Substitutions in an antibody Fv against ferrous iron transport protein A

The target is ferrous iron transport protein A from Clostridia, possibly a single domain of it: MRHIEKECTLNRLANGESGVVERIELTGRTKRRLIEMGITPGTQVYVRKRAPLGDPIEIMLRGYTLTIRGEDAMHIHVKGGDR

The starting Fv, numbered sequentially along its heavy (H:) and light (L:) chains: VH: DVQLQESGPSLVKPSQTLSLTCSVTGDSSTFPAWSWIRKFPGNRLEYMGFVNYEGNAGYNPSLKSRISITRDTSKNQYYLDLNSVTTEDTATYYCANGLLDYWGQGTLVTVSA VL: DIVLTQSPATLSVTPGNSVSLSCRASQSVIDYLHWYQQKSHESPRLLIKYASDRASGIPSRFSGSGSGTDFTLSINSVETEDFGMYFCQQGINSLLTFGGGTKLEIK

Structure prediction before any mutation:
Amino acid sequence: MRHIEKECTLNRLANGESGVVERIELTGRTKRRLIEMGITPGTQVYVRKRAPLGDPIEIMLRGYTLTIRGEDAMHIHVKGGDR
Amino acid sequence: DVQLQESGPSLVKPSQTLSLTCSVTGDSSTFPAWSWIRKFPGNRLEYMGFVNYEGNAGYNPSLKSRISITRDTSKNQYYLDLNSVTTEDTATYYCANGLLDYWGQGTLVTVSA
Amino acid sequence: DIVLTQSPATLSVTPGNSVSLSCRASQSVIDYLHWYQQKSHESPRLLIKYASDRASGIPSRFSGSGSGTDFTLSINSVETEDFGMYFCQQGINSLLTFGGGTKLEIK
Repeated sequence: MRHIEKECTLNRLANGESGVVERIELTGRTKRRLIEMGITPGTQVYVRKRAPLGDPIEIMLRGYTLTIRGEDAMHIHVKGGDR
Repeated sequence: DVQLQESGPSLVKPSQTLSLTCSVTGDSSTFPAWSWIRKFPGNRLEYMGFVNYEGNAGYNPSLKSRISITRDTSKNQYYLDLNSVTTEDTATYYCANGLLDYWGQGTLVTVSA
Repeated sequence: DIVLTQSPATLSVTPGNSVSLSCRASQSVIDYLHWYQQKSHESPRLLIKYASDRASGIPSRFSGSGSGTDFTLSINSVETEDFGMYFCQQGINSLLTFGGGTKLEIK
């Protein structure tokens, strides 16, 4: 499992990379949906499988697996976690 | 604010290679992939394949032995090569970003003797 | 391959009336189903993404619904500029596929 060195968006993580959610730059119903799925600041996420077109993206967080849209992932900022 | 434009020949003879270029202008730095699609006479759309920002390509199995999609990131250009064409390859060819949000204007390619 | 079957093939409507267009997938695509409009001599235009989300700039008379295998595009109070071809497209995997289209024409 590799940690990213700098802040990026979740859609830029490769398969097997992880990061910690820093902020979600979305509003309204889409943001609420992501939060209800458990994607919140401080959560560690691990990319299990990113489709080669960038959508969908399969991630693990909080001990479970989620499938998210590439267009949502591009607004979720992640950063390397504590070592 | 992304613009895509196809360029290449409008007429190709059977058995030749059809080569098209997609030129991209505007801010495409976040696009994960680029795709080629064609529309046959009779309004049937066919996804041809993609190349992604990692350099990996994927192709429609019906075209796999004849198709190559490549890129030149320094020119922001993406290329379609389709070998051994027949009249059944006559279509309007489009380039698009990988999730098909942005499309080029399309270019009609006729394959005839 | 995931086959998308659109019906009807042609739909004739008087402007002002409402219509629904159907797309059925041969296997579940969850909500990774998108709708496009294509008018004569134009490129396809994204209308609805992820089954129900209107793309930017799309009038509110367009709406989408469904999940899994059965999807509907609804056009409330059809306007003259809405006539043309409508395609559904699935994006659940990297082999994208399109429906055969529905032609919306004036009655």

All structures and outcomes here come from model predictions, and none was measured in an experiment.

The first design, H:P32->L in CDR-H1, was predicted to be neutral. The proline had rested against the target's L53 and G54, whereas the leucine lay against target N11 and R12, and H:Y53 gained a hydrogen bond to the R12 backbone. One set of contacts seemed to have been traded for another of similar value. The starting Fv remained the reference, the best design so far.

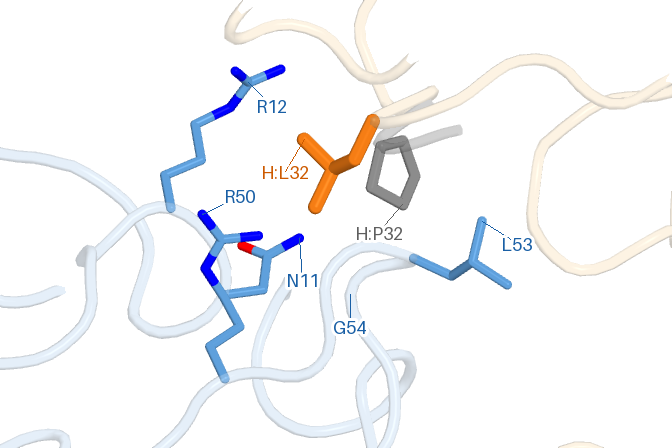
H:P32->L near target N11, R12, R50, L53 and G54, with the old side chain gray, the new one orange and target residues blue. The close-ups each come from a single predicted structure, whose polar contacts are dashed; the discussion ignores those that don't recur across predictions.

Combining H:F50->L, L:Y50->W and L:S94->D made the modelled interaction far weaker, and the Fv could no longer be placed reliably. H:F50 and L:S94 had both touched the target's P52 and L53, while L:Y50 in CDR-L2 had hydrogen-bonded to target D55 and lain against R69 and E71. A charge beside a hydrophobic loop or the loss of the tyrosine hydroxyl could each be costly, but the effects could not be separated.

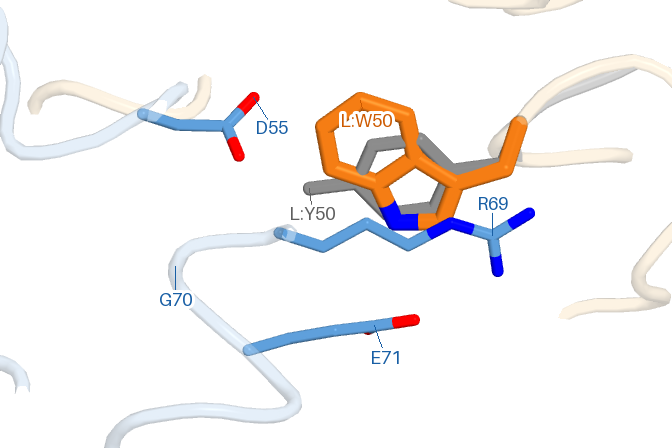
L:Y50->W overlaid on the earlier pose, with target D55, R69, G70 and E71.

With H:F50->W in CDR-H2, the modelled interaction was essentially unchanged. Tryptophan covered the target's P52 and L53 just as phenylalanine had. Either aromatic ring apparently suited this nonpolar patch, and the larger one was not kept.

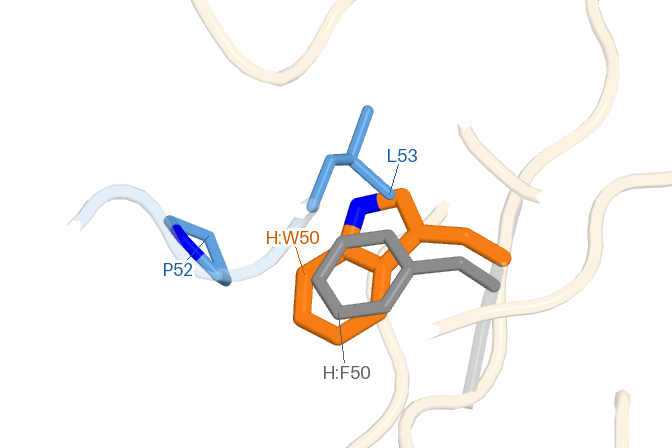
H:F50->W beside target P52 and L53.

H:N97->S, at the base of CDR-H3, outperformed the reference in silico. Neither asparagine nor serine made a lasting contact with the target, so the contacts did not explain the gain. A smaller residue may have helped the short loop settle. This design became the reference.

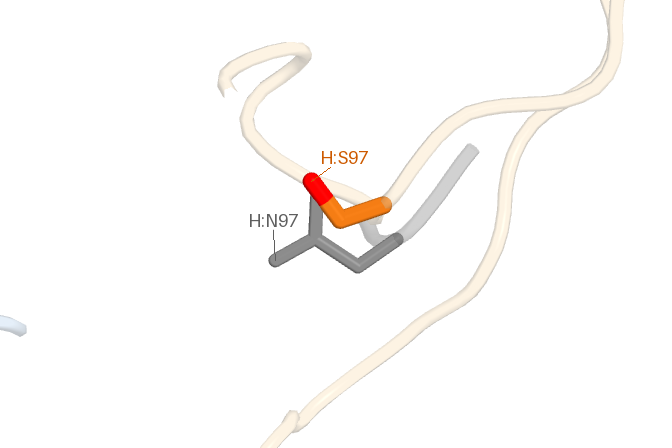
H:N97->S, with no target residue close enough to be drawn.

L:Y32->V in CDR-L1 was predicted to be strongly deleterious. The tyrosine had spread across the target's D55, P56 and T67, and with valine there was no dependable binding pose. Aromatic rings stack well on proline, and a short, branched side chain probably could not reach the same surface.

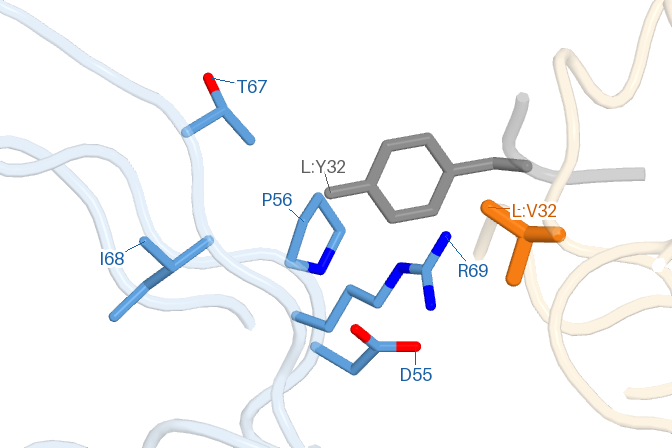
L:Y32->V with target D55, P56, T67, I68 and R69.

A design carrying H:N52->V, H:G98->R and L:L96->F underperformed badly in silico, leaving its position on the target uncertain. H:N52 had hydrogen-bonded to the backbone of the target's P52, which a valine side chain cannot do. H:G98 had grazed target L53 and L:L96 had sat against it, so enlarging both may also have crowded that leucine.

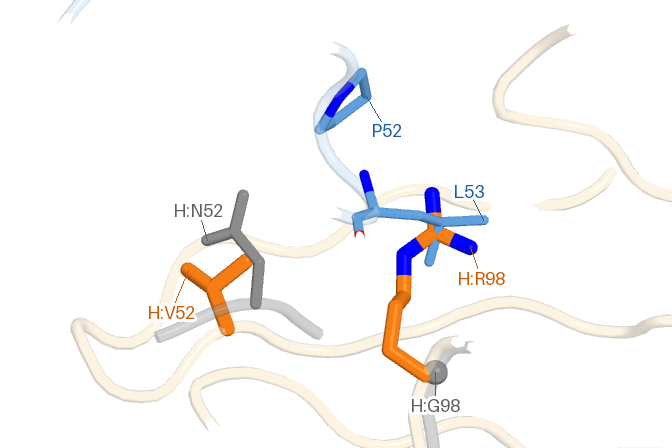
H:N52->V and H:G98->R overlaid on the earlier pose, with target P52 and L53.

The modelled interaction became much weaker with H:T30->D, H:E54->K and H:L99->G, and no convincing complex emerged. In the reference, H:T30 touched the target's M74, H:E54 formed a salt bridge with target R50, and H:L99 contacted target L53 and D55. Lysine would face R50 with a like charge and glycine would remove a hydrophobic side chain from CDR-H3. Either could have contributed, as could the aspartate.

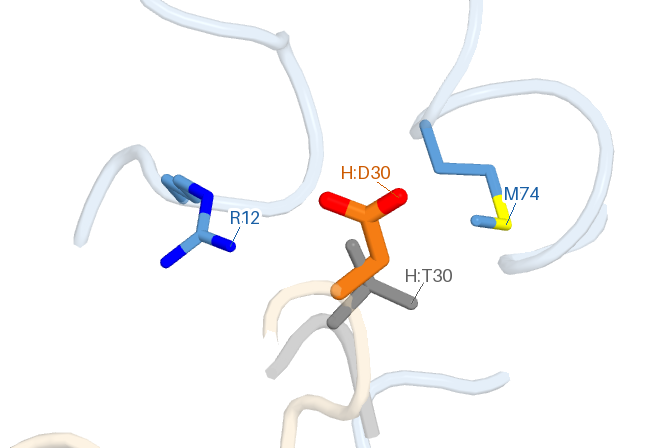
H:T30->D near target R12 and M74.

Together, H:G98->F, L:Y32->F and L:S94->I were predicted to be highly deleterious, and the model could not settle on a pose. The original residues had lined one target loop, with H:G98 close to L53, L:Y32 over D55 and P56, and L:S94 against P52. Phenylalanine preserved the ring at L:32, so added bulk at the other positions was a plausible cause, although the missing hydroxyl could not be excused.

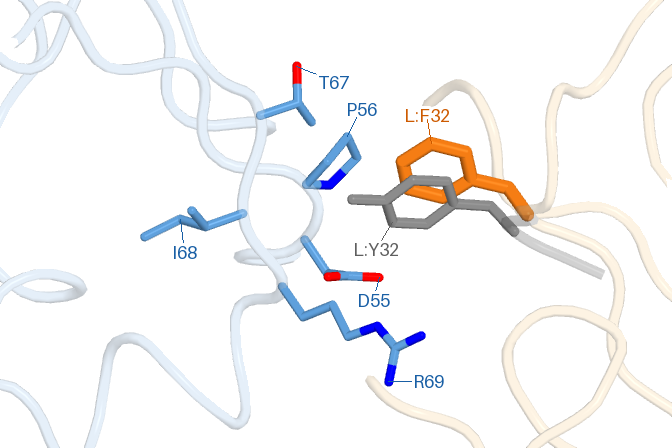
L:Y32->F overlaid on the earlier pose, with target D55, P56, T67, I68 and R69.

The framework substitution L:K49->H underperformed in silico. Lysine had formed a salt bridge with the target's E71, and the shorter, mostly uncharged histidine merely leaned on that residue. L:Y32 also lost target T67. Across the interface, H:T30 gained contact with target T9, and H:T30 and H:F31 made backbone hydrogen bonds to target N11 and R12, respectively. In this background those gains apparently fell short of the losses, and the reference stood.

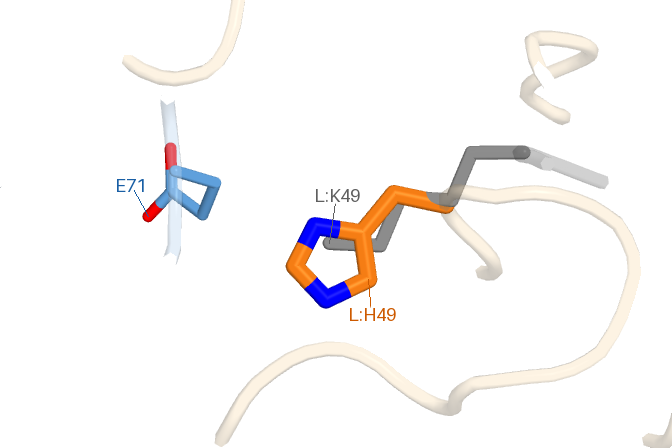
L:K49->H beside target E71.

H:F50->Y, H:Y53->L and L:Y32->K jointly produced a far weaker modelled interaction with no well-defined arrangement. All replaced aromatic contacts: H:F50 with the target's P52 and L53, H:Y53 with target R12 and R50, and L:Y32 with target D55, P56 and T67. Losing the L:32 ring would fit the earlier valine result, though this design did not isolate it.

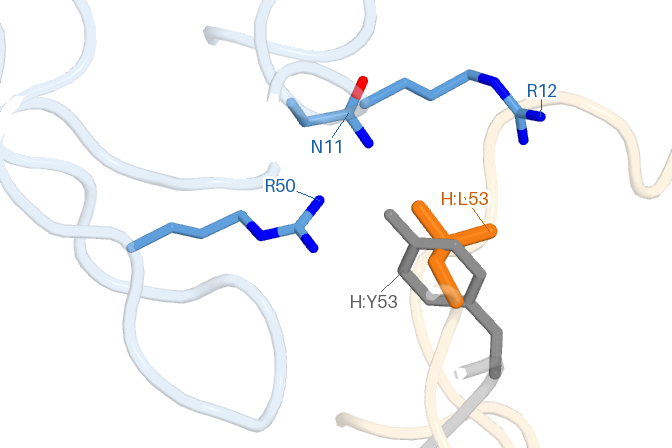
H:Y53->L near target N11, R12 and R50.

On its own, L:G91->V in CDR-L3 underperformed by a wide margin in silico. The glycine had only brushed the target's D55 and P56, yet the valine design had no trustworthy pose. Glycine may have left necessary room or allowed a backbone shape that valine disfavors. A residue with little contact can still be hard to replace.

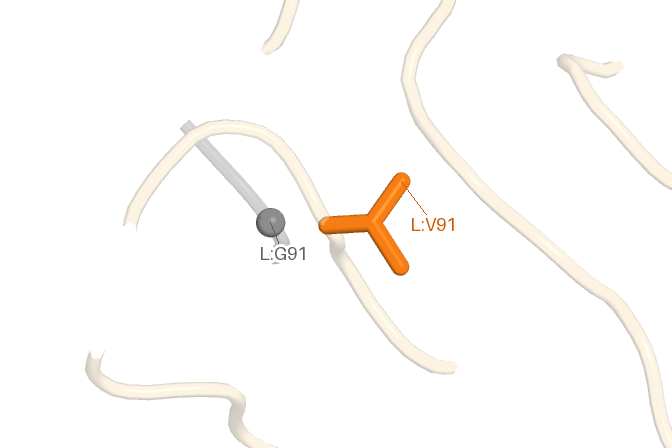
L:G91->V, with no target residue within drawing range.

The set H:E54->D, H:G98->D and L:Y50->R was predicted to be severely deleterious, and its docking was unresolved. Aspartate kept the charge of H:E54 but had less reach toward the target's R50, while at H:98 it put a charge near hydrophobic target L53. Arginine at L:50 might have paired with target D55 or E71, but it removed the ring and brought positive charge toward R69. Any of these could have mattered.

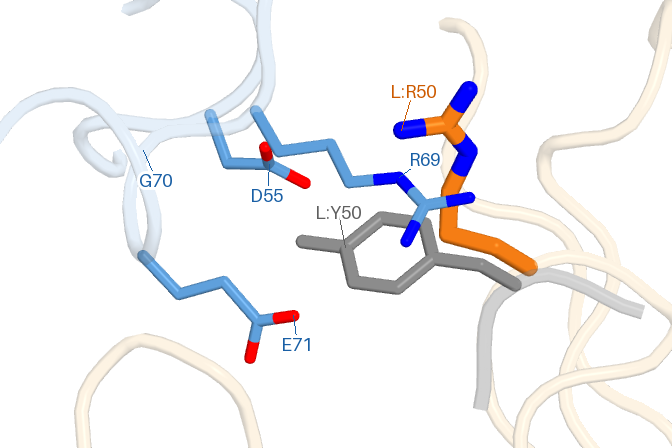
L:Y50->R overlaid on the earlier pose, with target D55, R69, G70 and E71.

When H:N52->V, H:E54->Q and H:G98->I were combined, the modelled interaction weakened sharply and no reliable pose remained. The CDR-H2 substitutions removed the groups behind the hydrogen bond to the target's P52 and the salt bridge to its R50. Isoleucine added bulk near target L53. Every replacement of H:G98 so far had accompanied a large loss, but always alongside other substitutions.

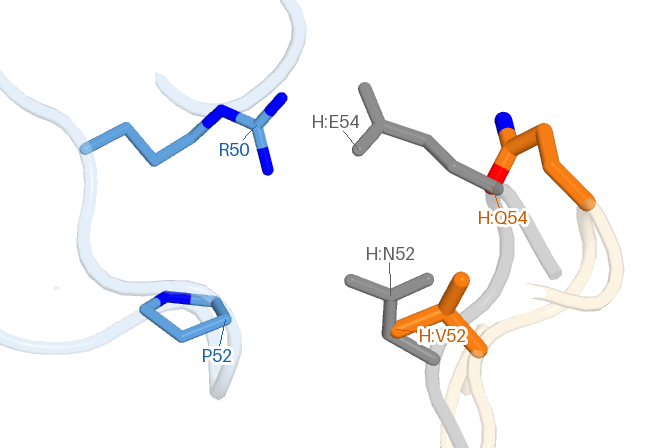
H:E54->Q and H:N52->V overlaid on the earlier pose, with target R50 and P52.

H:T30->R in CDR-H1 made no real difference in silico. The threonine had touched the target's M74, while the arginine found no steady partner. The threonine contact therefore seemed dispensable, and the reference was retained.

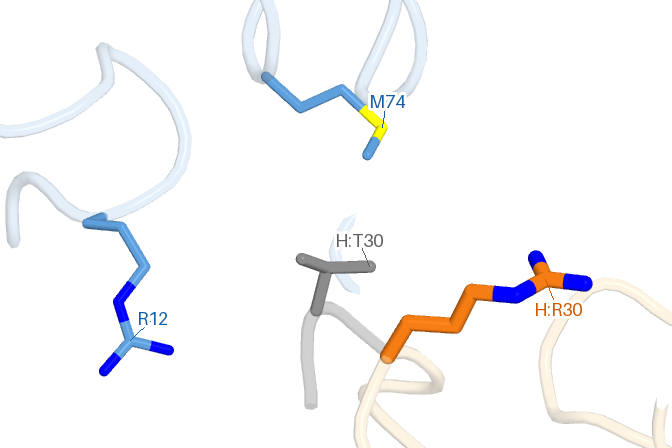
H:T30->R near target R12 and M74.

Bringing H:T30->R, H:P32->L and L:K49->H together was predicted to be beneficial. The arginine now lay along the target's T9, M74 and H75, with a backbone hydrogen bond to N11. H:L32 contacted target R50 and L53, where proline had touched L53 and G54, and L:H49 again exchanged the E71 salt bridge for simple contact. H:F31 reached target M74 and H:L99 reached G70. On the debit side, H:A33 lost target L53, L:Y32 lost T67, and H:D101 came close to the like-charged target E71.

Separately these substitutions had been neutral or deleterious, although the leucine had been tested before H:N97->S. They seemed to work together, perhaps through a small shift in pose that let CDR-H1 engage more surface. All were carried into the new reference.

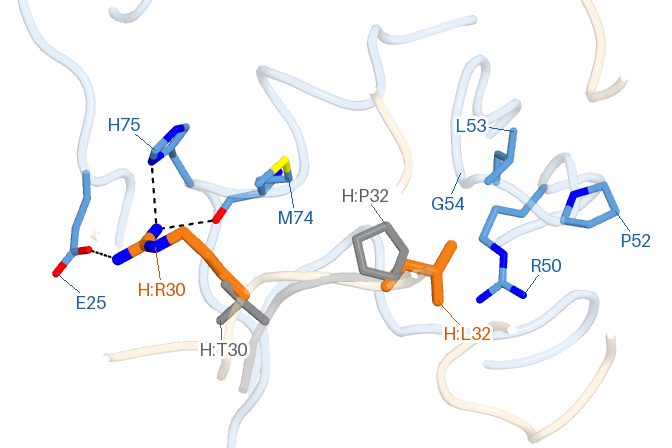
H:T30->R and H:P32->L, with the old binder overlaid on the new pose, among target E25, R50, P52, L53, G54, M74 and H75.

The modelled interaction got stronger with H:D101->G, L:I92->R and L:S94->Q. Glycine removed the CDR-H3 carboxylate near the target's E71, plausibly relieving repulsion. In CDR-L3, L:I92 had skimmed target D55 and P56, and arginine made no persistent contact. L:S94 had touched only target L53, whereas the longer glutamine extended along A51, P52 and L53 and hydrogen-bonded to the L53 backbone. Charge relief and the new hydrogen bond were both reasonable explanations, but neither was isolated. This design took over as the reference.

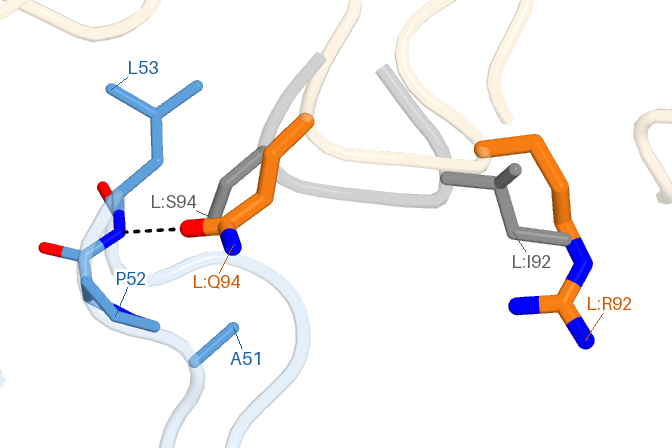
L:S94->Q and L:I92->R with target A51, P52 and L53.

H:Y53->I, H:N56->F and L:Y50->Q substantially underperformed the reference in silico. Isoleucine kept only a faint contact with the target's R12, against which H:Y53 had rested. Glutamine at L:50 retained target R69 but lost the tyrosine's contacts and hydrogen bonds with D55 and E71. The L:D53 salt bridge to target R69 also went, as did the L:Q94 contact with A51. H:F56 settled against target P52, H:L99 gained L53 and L:Y32 gained R69, but these additions evidently did not compensate.

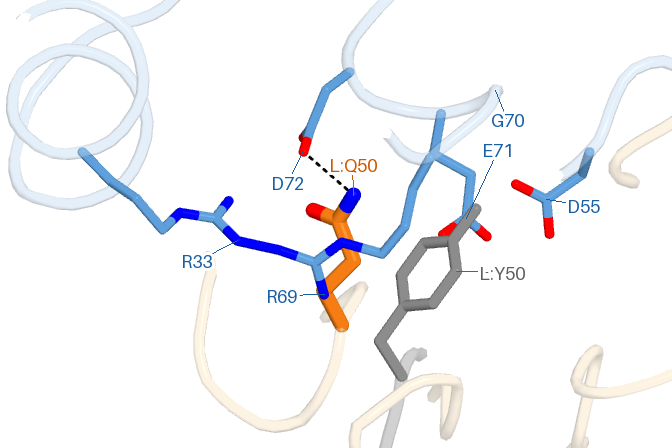
L:Y50->Q with target R33, D55, R69, G70, E71 and D72.

L:Y50->K was predicted to be strongly deleterious, with no credible pose. Tyrosine had spanned the target's D55, R69 and E71, hydrogen-bonding to D55 and the E71 backbone. Lysine offered a charge complementary to the acidic residues but lacked the flat ring and hydroxyl. This single substitution suggested that the site depended on tyrosine's shape and hydrogen bonding, consistent with the losses in designs carrying tryptophan, arginine or glutamine there.

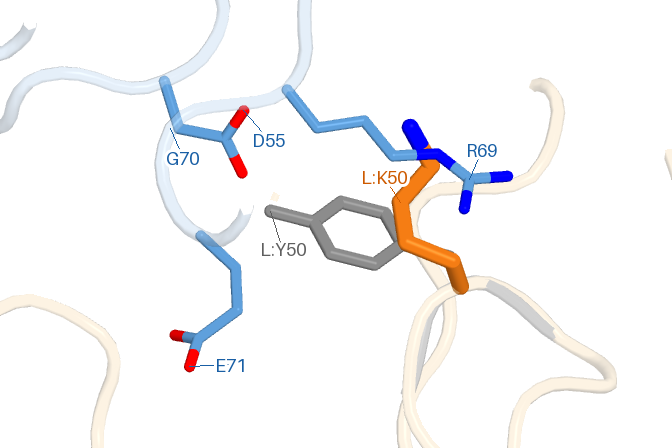
L:Y50->K overlaid on the earlier pose, with target D55, R69, G70 and E71.

The best design overall carried H:T30->R, H:P32->L, H:N97->S, H:D101->G, L:K49->H, L:I92->R and L:S94->Q. It far outperformed the starting Fv in silico and had a confidently predicted interface.

Its sequence: VH: DVQLQESGPSLVKPSQTLSLTCSVTGDSSRFLAWSWIRKFPGNRLEYMGFVNYEGNAGYNPSLKSRISITRDTSKNQYYLDLNSVTTEDTATYYCASGLLGYWGQGTLVTVSA VL: DIVLTQSPATLSVTPGNSVSLSCRASQSVIDYLHWYQQKSHESPRLLIHYASDRASGIPSRFSGSGSGTDFTLSINSVETEDFGMYFCQQGRNQLLTFGGGTKLEIK

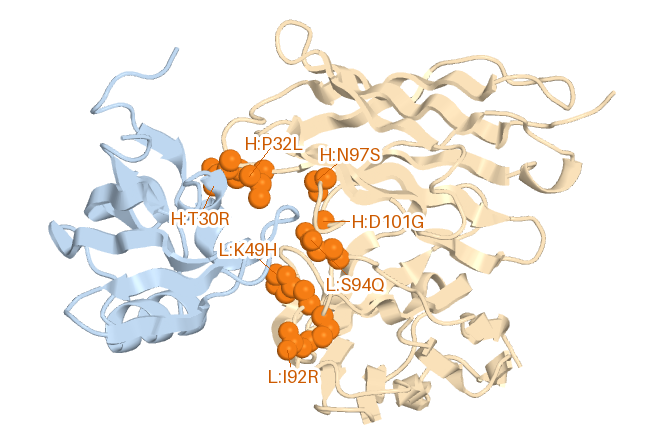
The whole final complex, with the target pale blue, the binder pale orange and side chains differing from the start as orange spheres.

The predictions favored a binder that enclosed the target's loop from R50 to P56. That meant an aromatic at H:50 (phenylalanine or tryptophan) and leucine at L:96 against the P52–L53 patch, with amides at H:52 and L:94 bonding to the exposed backbone. Tyrosines at L:32 and L:50 covered the D55 side, and these, along with glycine at L:91, had the clearest support from single substitutions.

Around that core, the favored design met the target's arginines with acids: H:E54 with R50, L:D31 with R69, and L:D53 with R29 and R69. H:Y53 lay against target R12, and CDR-H1 made backbone hydrogen bonds to N11 and R12. Arginine at H:30 reached target M74 and H75 and formed a salt bridge with E25 in the final model, but it was favored only in combination, first with H:L32 and L:H49. Serine was preferred to asparagine at H:97, without any direct contact.

The predictions argued against replacing either light-chain tyrosine or enlarging L:G91. Less directly, they disfavored a side chain at H:98, disruption of the CDR-H2 polar contacts, and an acid at H:101 near the target's E71.